# Designing a minibinder for a HEAT repeat protein

The target is a HEAT repeat protein from Actinomycetes.

Target sequence: MGAASSAKVLATGSAWRLTGRAAAGRRLVDAVNQGSENEQTIAAIFLVKAGDRAVPLIHEGLTAYEPSPTLVEILGSIGTDTARLELQRVASNGSPDLAQAAQRALRTLDEIDRSQS

Starting binder: SDEELFEVQKEKGKEVVKGVNEDTLPSLPPKAALIMLQYLRRLPPSVSKEEQKKAVKKLYEDMVKLFKENGLDGLIPSLEEKYEAVLAIWFAD

A model of the two together, with the target as the first chain:
Amino acid sequence: MGAASSAKVLATGSAWRLTGRAAAGRRLVDAVNQGSENEQTIAAIFLVKAGDRAVPLIHEGLTAYEPSPTLVEILGSIGTDTARLELQRVASNGSPDLAQAAQRALRTLDEIDRSQS
Amino acid sequence: SDEELFEVQKEKGKEVVKGVNEDTLPSLPPKAALIMLQYLRRLPPSVSKEEQKKAVKKLYEDMVKLFKENGLDGLIPSLEEKYEAVLAIWFAD
């Protein structure tokens, strides 16, 4: 039922990993914003695995029409300094739902830093 | 030491599962992959892929146990799908 569309997102993510083409990366971000739960999951894993390389694409996705708070949660899972800067921007400038998600993600990252110090 | 950090991160993984209360548990499956990924990113880089797989498997098994204990067996297939996606994509070369 969702297997064919999930295979397409998997193929897109694999292509982006191999080529770095922006169009493939934008399709992963679109899958997070518009996809089924399973499509969102597959796309999210590729984006988190890519780390800082994904942050500019996520930034673009957050400027789209009706961006998903899942993009903010992905930034939280990336958790690098680059991702934190984008989370801070969203917390200050985003819609209420996005800003709230960004604040939660930043609190979680602060807790992780404290537990590791 | 990396061994001490690894043990701390394993305990933090257990705390994530224990910190999910009954009111939020049915909403966990859509977030399960991201929780597993955040956990994996916190592991020291010296931890082998095989040990990382064991650690995330244990986290997944703890989620399943919590779901069974709370009568949410019907959501376990969704958790399994997320876990399998993490294994297939995160650990791929």
């Amino acid at each position: 039922m969702g297997a064919a569309s999930s295979a397409k997102v998997l193929a897109t993510g694999s292509a982006w990993r191999l080529t770095g083409r922006a169009a493939a990366g934008r399709r992963l971000v679109d899958a997070v914003n518009q996809g089924s739960e399973n499509e969102q999951t597959i796309a999210a894993i590729f984006l988190v695995k890519a780390g800082d390389r994904a942050v500019p694409l996520i930034h673009e996705g957050l400027t789209a029409y009706e961006p998903s708070p899942t993009l903010v949660e992905i930034l939280g899972s990336i958790g690098t300094d680059t991702a934190r800067l984008e989370l801070q921007r969203v917390a200050s400038n985003g819609s209420p739902d996005l800003a709230q998600a960004a604040q939660r993600a930043l609190r979680t990252l602060d807790e992780i830093d404290r537990s590791q110090s | 030491s990396d061994e001490e950090l690894f043990e701390v991160q394993k305990e933090k993984g257990k705390e994530v599962v224990k910190g999910v209360n009954e009111d939020t548990l049915p909403s966990l499956p859509p977030k399960a992959a991201l929780i597993m990924l955040q956990y994996l990113r916190r592991l020291p880089p010296s931890v082998s892929k095989e040990e990382q797989k064991k650690a995330v498997k244990k986290l997944y098994e703890d989620m399943v146990k919590l779901f069974k204990e709370n009568g949410l067996d019907g959501l376990i297939p969704s958790l399994e799908e997320k876990y399998e996606a993490v294994l297939a994509i995160w650990f791929a070369d």

All structures and effects on binding described here come from computation, not from experiment.

## The binder's fourth helix and tail

What follows from L to T at position 5 and I to M at position 89? Binder L5 has no steady target contact, while I89 nestles among the target's L10, I42, I45 and F46.

The variant ranks worse than the starting design, which remains the incumbent. T5 makes no steady contact and M89 reaches the same hydrophobic patch, but binder V86 and W90 lose target I45. Flexible methionine may fit less snugly than branched isoleucine.

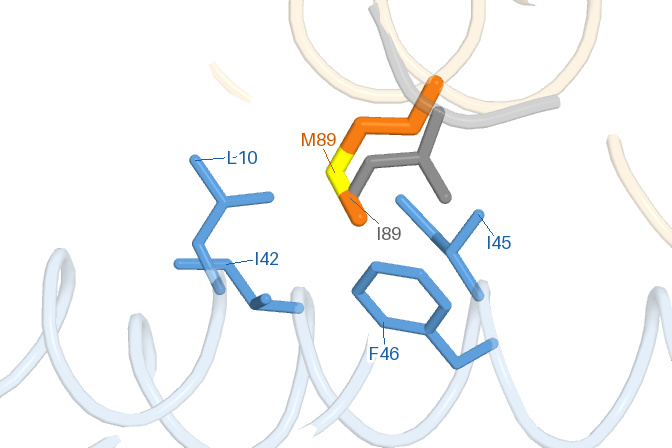
I to M at position 89, with the old side chain gray, the new one orange and target L10, I42, I45 and F46 blue. Throughout, dashed lines are the polar contacts of just the one model drawn; the text follows the consensus of the predictions, so the two can differ.

How about L to D at position 34 with I to K at position 89? Besides I89, this replaces a leucine that rests against target E73 and I74.

This ranks far worse, and no reliable binding arrangement is predicted. Burying charges where nonpolar side chains sat is probably costly.

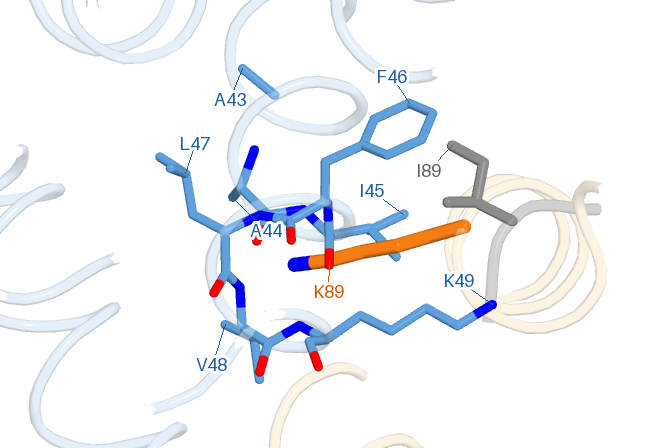
I to K at position 89, overlaid on the incumbent's pose near target I45, F46 and K49.

Does the tail respond to A to S at position 92 and D to N at position 93? The original residues hydrogen-bond through their backbones to target K49 and R17, respectively.

The ranking hardly moves, and the incumbent stays. Both bonds persist, presumably because they need no particular side chain, and binder R42 gains a salt bridge to target D113.

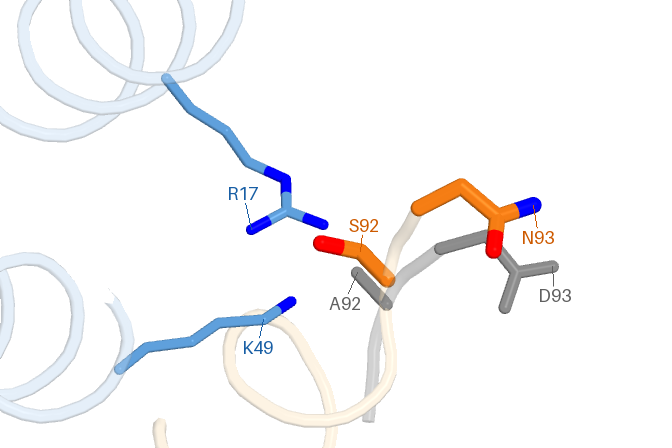
A to S at position 92 and D to N at position 93, with target R17 and K49.

## The binder's second and fourth helices

What happens with R to H at position 41 and I to M at position 89? Binder R41 hydrogen-bonds to the target backbone at V48 and I78, and I89 occupies the hydrophobic patch.

The pair ranks far worse. H41 keeps only the I78 contacts, M89 misses target L10, and binder V86 and W90 lose target I45. The drop exceeds that of the earlier M89 variant, suggesting that histidine lacks the reach needed here.

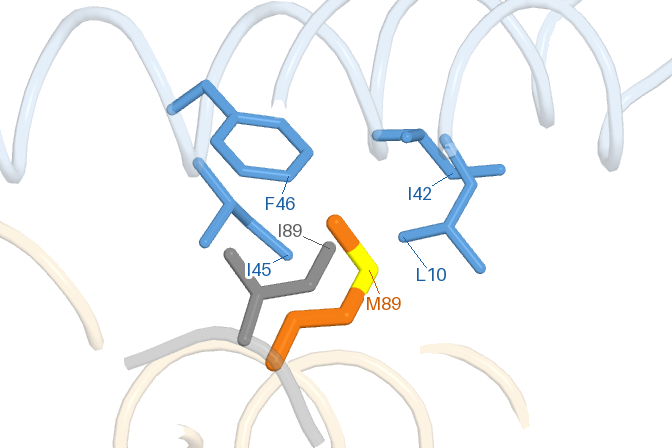
I to M at position 89 among target L10, I42, I45 and F46.

And if L to K at position 37 accompanies I to M at position 89? Binder L37 lies against target I45 and V48, beside I89's patch.

This also ranks far worse, with no dependable placement on the target. Since other M89 variants still dock in the models, the likelier cause is lysine's charge meeting a nonpolar surface.

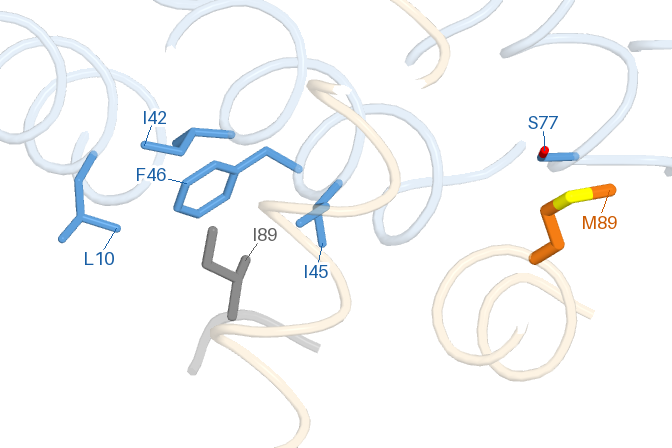
I to M at position 89, superimposed on the incumbent's pose near target L10, I42, I45 and F46.

What comes of A to R at position 33 and R to M at position 42? Binder A33 grazes target T41, and R42 leans on target I112.

The variant ranks about level and is not kept. R33 contacts target Q40 and hydrogen-bonds to T41, while M42 retains I112. Binder I89 and A92 lose their backbone bonds to target K49, though I89 gains one to R17, so gains and losses may cancel.

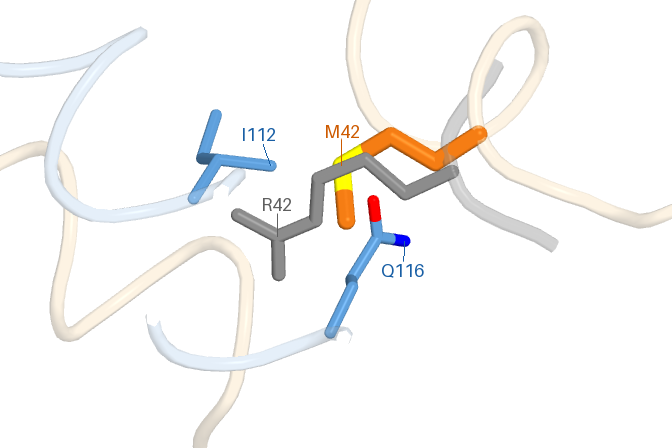
R to M at position 42 beside target I112 and Q116.

How do L to E at position 37 and I to H at position 89 fare? Both original side chains cover the nonpolar surface around target I45.

They rank far worse, leaving the complex uncertain. Variants with either charge at position 37 now fare badly, consistent with a need for hydrophobicity, although H89 may contribute.

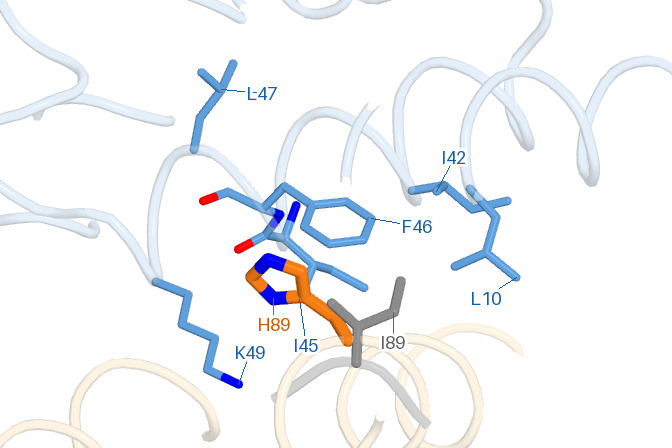
I to H at position 89, overlaid on the incumbent's pose near target L10, I42, I45 and F46.

What about K to N at position 82 with I to F at position 89? Binder K82 touches target T41 and forms a salt bridge with E37, two helical turns from I89 and its patch.

The result ranks far worse, and the binder shifts. N82 has no steady contact, while F89 stays on the patch without the backbone bond to target K49. Both the lost charge pair and the bulky ring could be responsible.

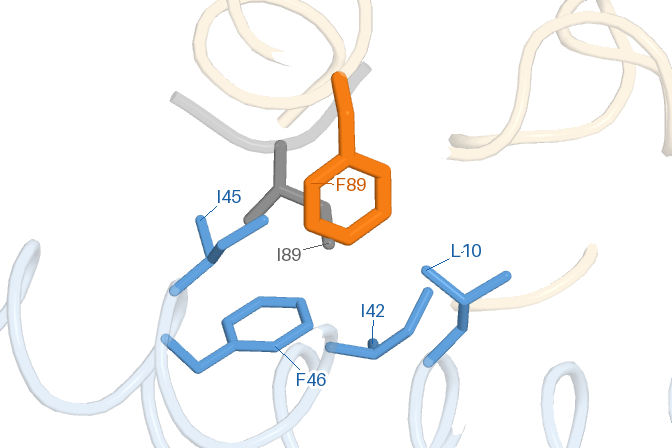
I to F at position 89 against target L10, I42, I45 and F46.

## The binder's first helix and the surface around target V48

Where do Q to E at position 9 and L to K at position 37 lead? Binder Q9 only brushes target Q116, whereas L37 covers target I45 and V48.

The variant ranks far worse and cannot be placed with confidence. K37 has now given this result with different partners, strengthening the case against a charge there.

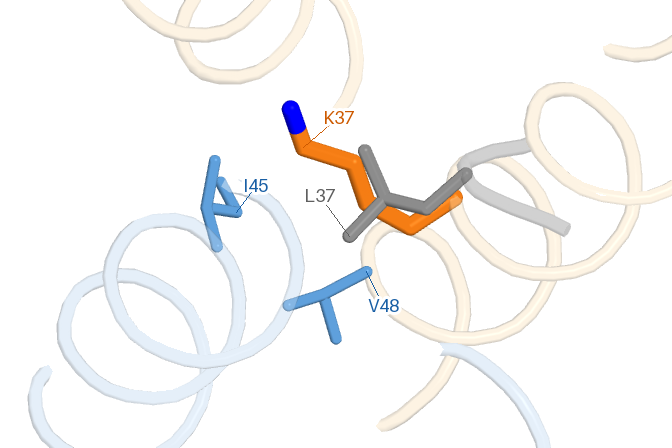
L to K at position 37 with target I45 and V48.

What is the effect of K to F at position 12 and W to N at position 90? Binder K12 touches target S115, and W90 spreads over target I45, V48 and K49.

This one ranks worse. F12 finds no steady partner, N90 keeps only the backbone bond to K49, and binder K82 loses its salt bridge. Small, polar asparagine probably cannot replace tryptophan's broad surface, though F12 may share the blame.

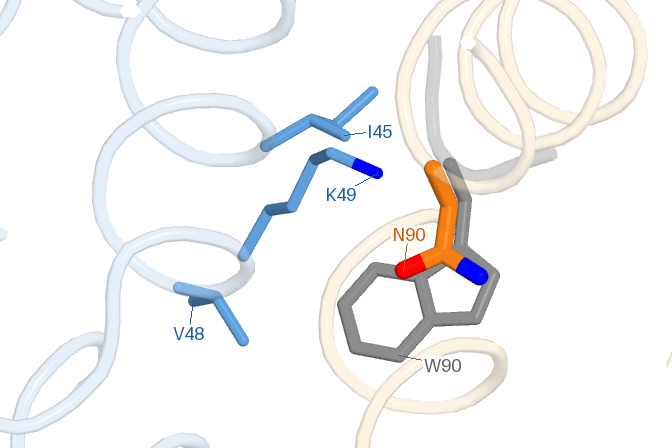
W to N at position 90 beside target I45, V48 and K49.

## Around the target's I78 and I112

How does the design take Q to L at position 38 and R to Q at position 42? Both original residues touch target I112, and Q38 also hydrogen-bonds to the backbone of target G76.

It ranks better and becomes the incumbent, carrying both substitutions forward. Both new residues contact I112, and Q42 adds a backbone hydrogen bond to target Q116. The G76 bond disappears, as do binder R41's bond to target V48 and binder V86's contact with target I45. Less polar surroundings may suit I112, but neither substitution is tested alone.

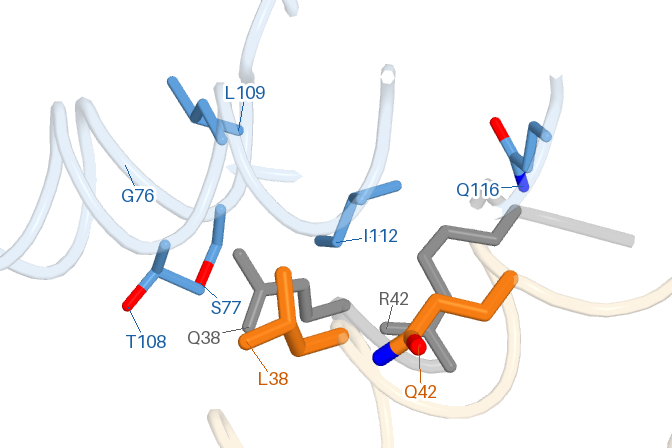
Q to L at position 38 and R to Q at position 42, near target G76, I112 and Q116.

What do P to N at position 29 and R to W at position 41 bring? In the new incumbent, P29 skims target E37, and R41 hydrogen-bonds to the target backbone at I78 and G79.

Together they rank far worse. N29 remains peripheral, and W41 only grazes target K49, G51, S77 and I78. The rigid ring apparently cannot reproduce arginine's hydrogen bonds. Binder K31 also comes near target R104, possibly adding repulsion.

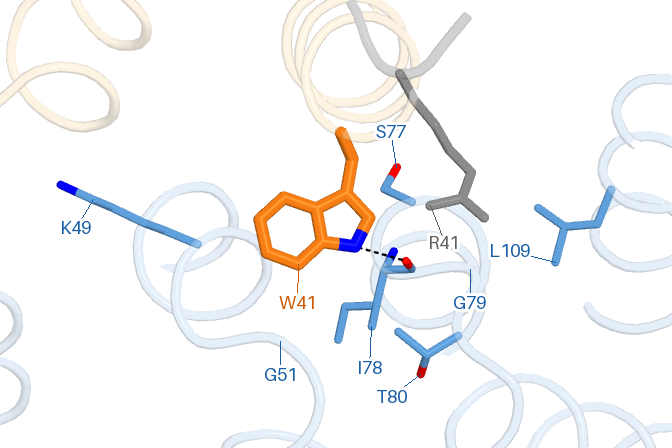
R to W at position 41 near target K49, G51, S77, I78 and G79.

What if E to A at position 4 joins L to Q at position 38? Binder E4 has no steady contact, and L38 sits against target I112.

The ranking is essentially unchanged, so the incumbent stands. A4 stays clear of the target, and the restored Q38 still touches I112. This hints that Q42 matters more to the earlier gain, unless A4 masks a loss.

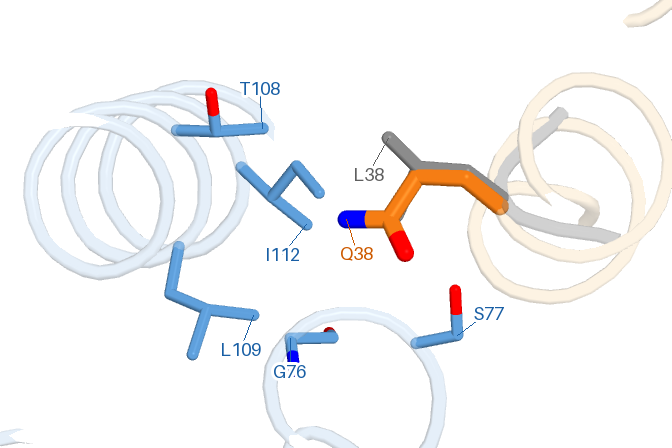
L to Q at position 38 near target G76, S77, T108 and I112.

## Along the target helix bearing E37

How do L to A at position 37 and K to I at position 82 compare with the incumbent? Binder L37 meets target I45 and V48, while K82 pairs with target E37, touches T41 and hydrogen-bonds to N38.

They rank far worse, and no convincing complex emerges. Alanine probably leaves a gap, and isoleucine cannot form a salt bridge, but their effects are not separable.

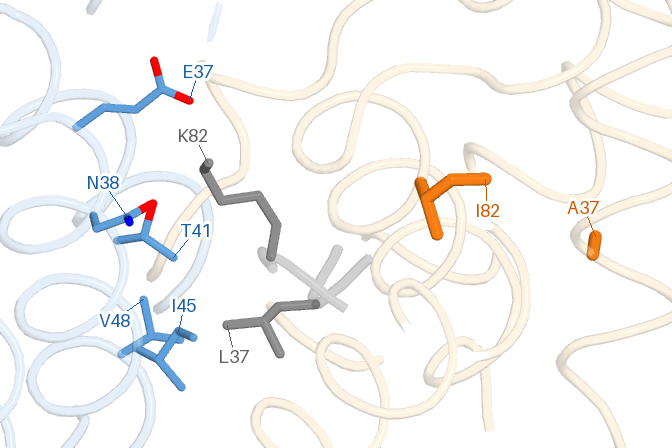
L to A at position 37 and K to I at position 82, overlaid on the incumbent's pose with target E37, N38, T41, I45 and V48.

What about K to R at position 82 and I to L at position 89? These replace the binder's partners for target E37 and the hydrophobic patch.

Despite the similar chemistry, the variant ranks worse. R82 keeps the salt bridge and hydrogen-bonds to target T41, but binder S78 loses its bond to E37, and L89 misses target L10. Exact shape seems to matter at one or both positions.

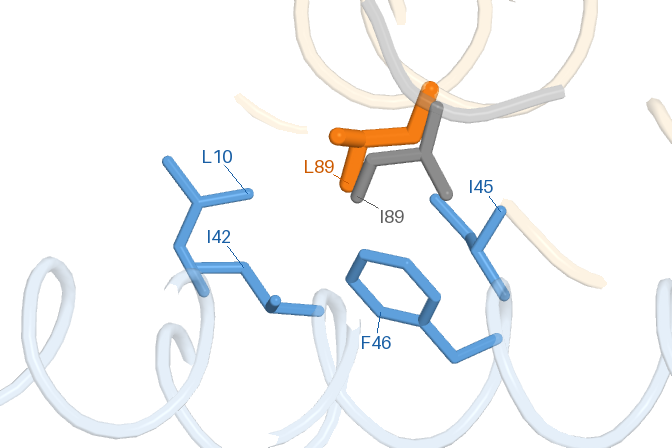
I to L at position 89 among target L10, I42, I45 and F46.

What results from R to L at position 41 and S to N at position 78? Binder R41 bonds to the backbone of target I78 and G79, and binder S78 to target E37.

The variant ranks far worse, with no trustworthy docked structure. Leucine's side chain cannot donate hydrogen bonds, which fits the apparent need for arginine, though N78 may also play a part.

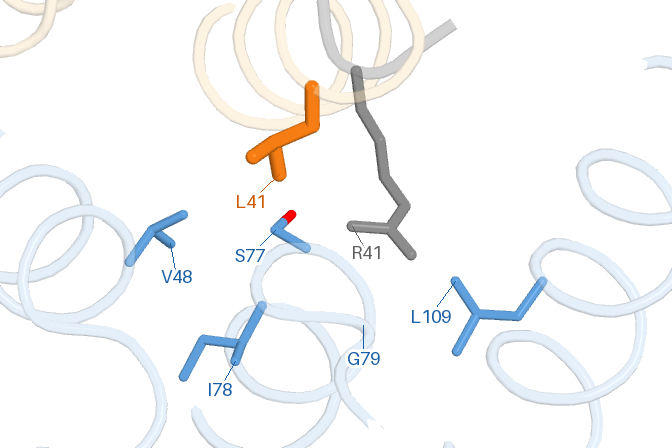
R to L at position 41, superimposed on the incumbent's pose near target V48, I78 and G79.

## Beyond the contact surface

How does the binder respond to A to M at position 32 and L to Y at position 72? These sit in its second and fourth helices, and neither steadily touches the target.

The variant ranks better and becomes the incumbent. M32 and Y72 make no steady target contact either, but binder S1, L5 and K12 gain contacts with target S115, I112 and T108, respectively, while binder A33 and W90 lose target I45. The helices may settle differently, though no direct contact explains the gain.

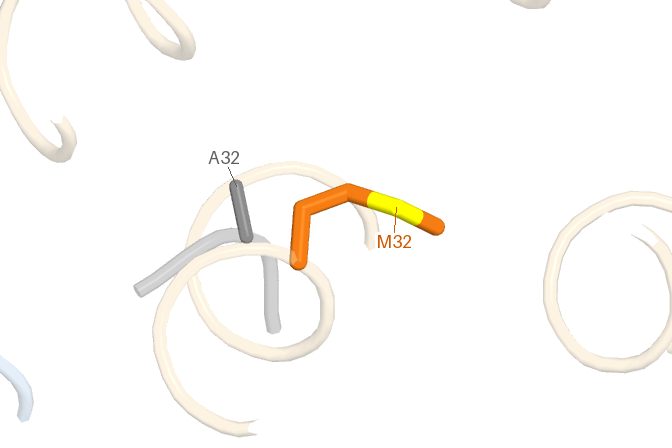
A to M at position 32, with no target residue close enough to draw.

## The whole interface

The best design carries Q to L at position 38, R to Q at position 42, A to M at position 32 and L to Y at position 72. It ranks far better than the start, and its interface is confidently predicted.

Final sequence: SDEELFEVQKEKGKEVVKGVNEDTLPSLPPKMALIMLLYLRQLPPSVSKEEQKKAVKKLYEDMVKLFKENGYDGLIPSLEEKYEAVLAIWFAD

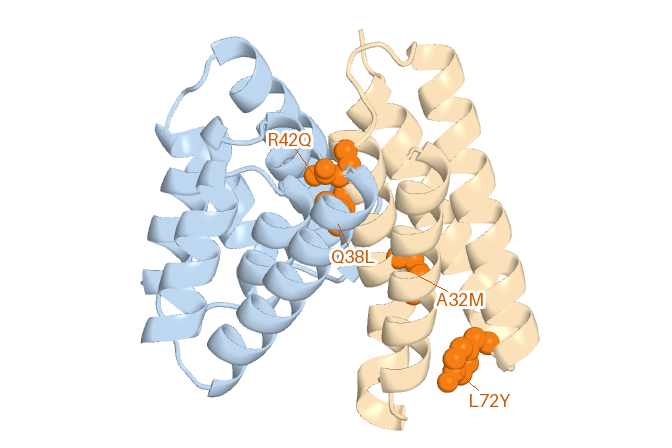
The final complex, with the target pale blue, the binder pale orange and side chains that differ from the start as orange spheres.

What does this target want from a binder? The predictions favor hydrophobic cover for the surface around target I45, supplied by binder L37, I89 and W90, with L34 against target I74. Around that core, they favor R41 for hydrogen bonds to the target backbone and K82 for a salt bridge to target E37. Near target I112, they favor Q42 with either leucine or glutamine at position 38, while M32 and Y72 appear to help indirectly as a pair.

Because substitutions come in pairs, these individual preferences are inferences. The predictions argue against charges at binder positions 34, 37 and 89, smaller side chains at 37 and 90, removing the charge at 82, and replacing R41 or I89, even when the replacement for I89 is another hydrophobic residue.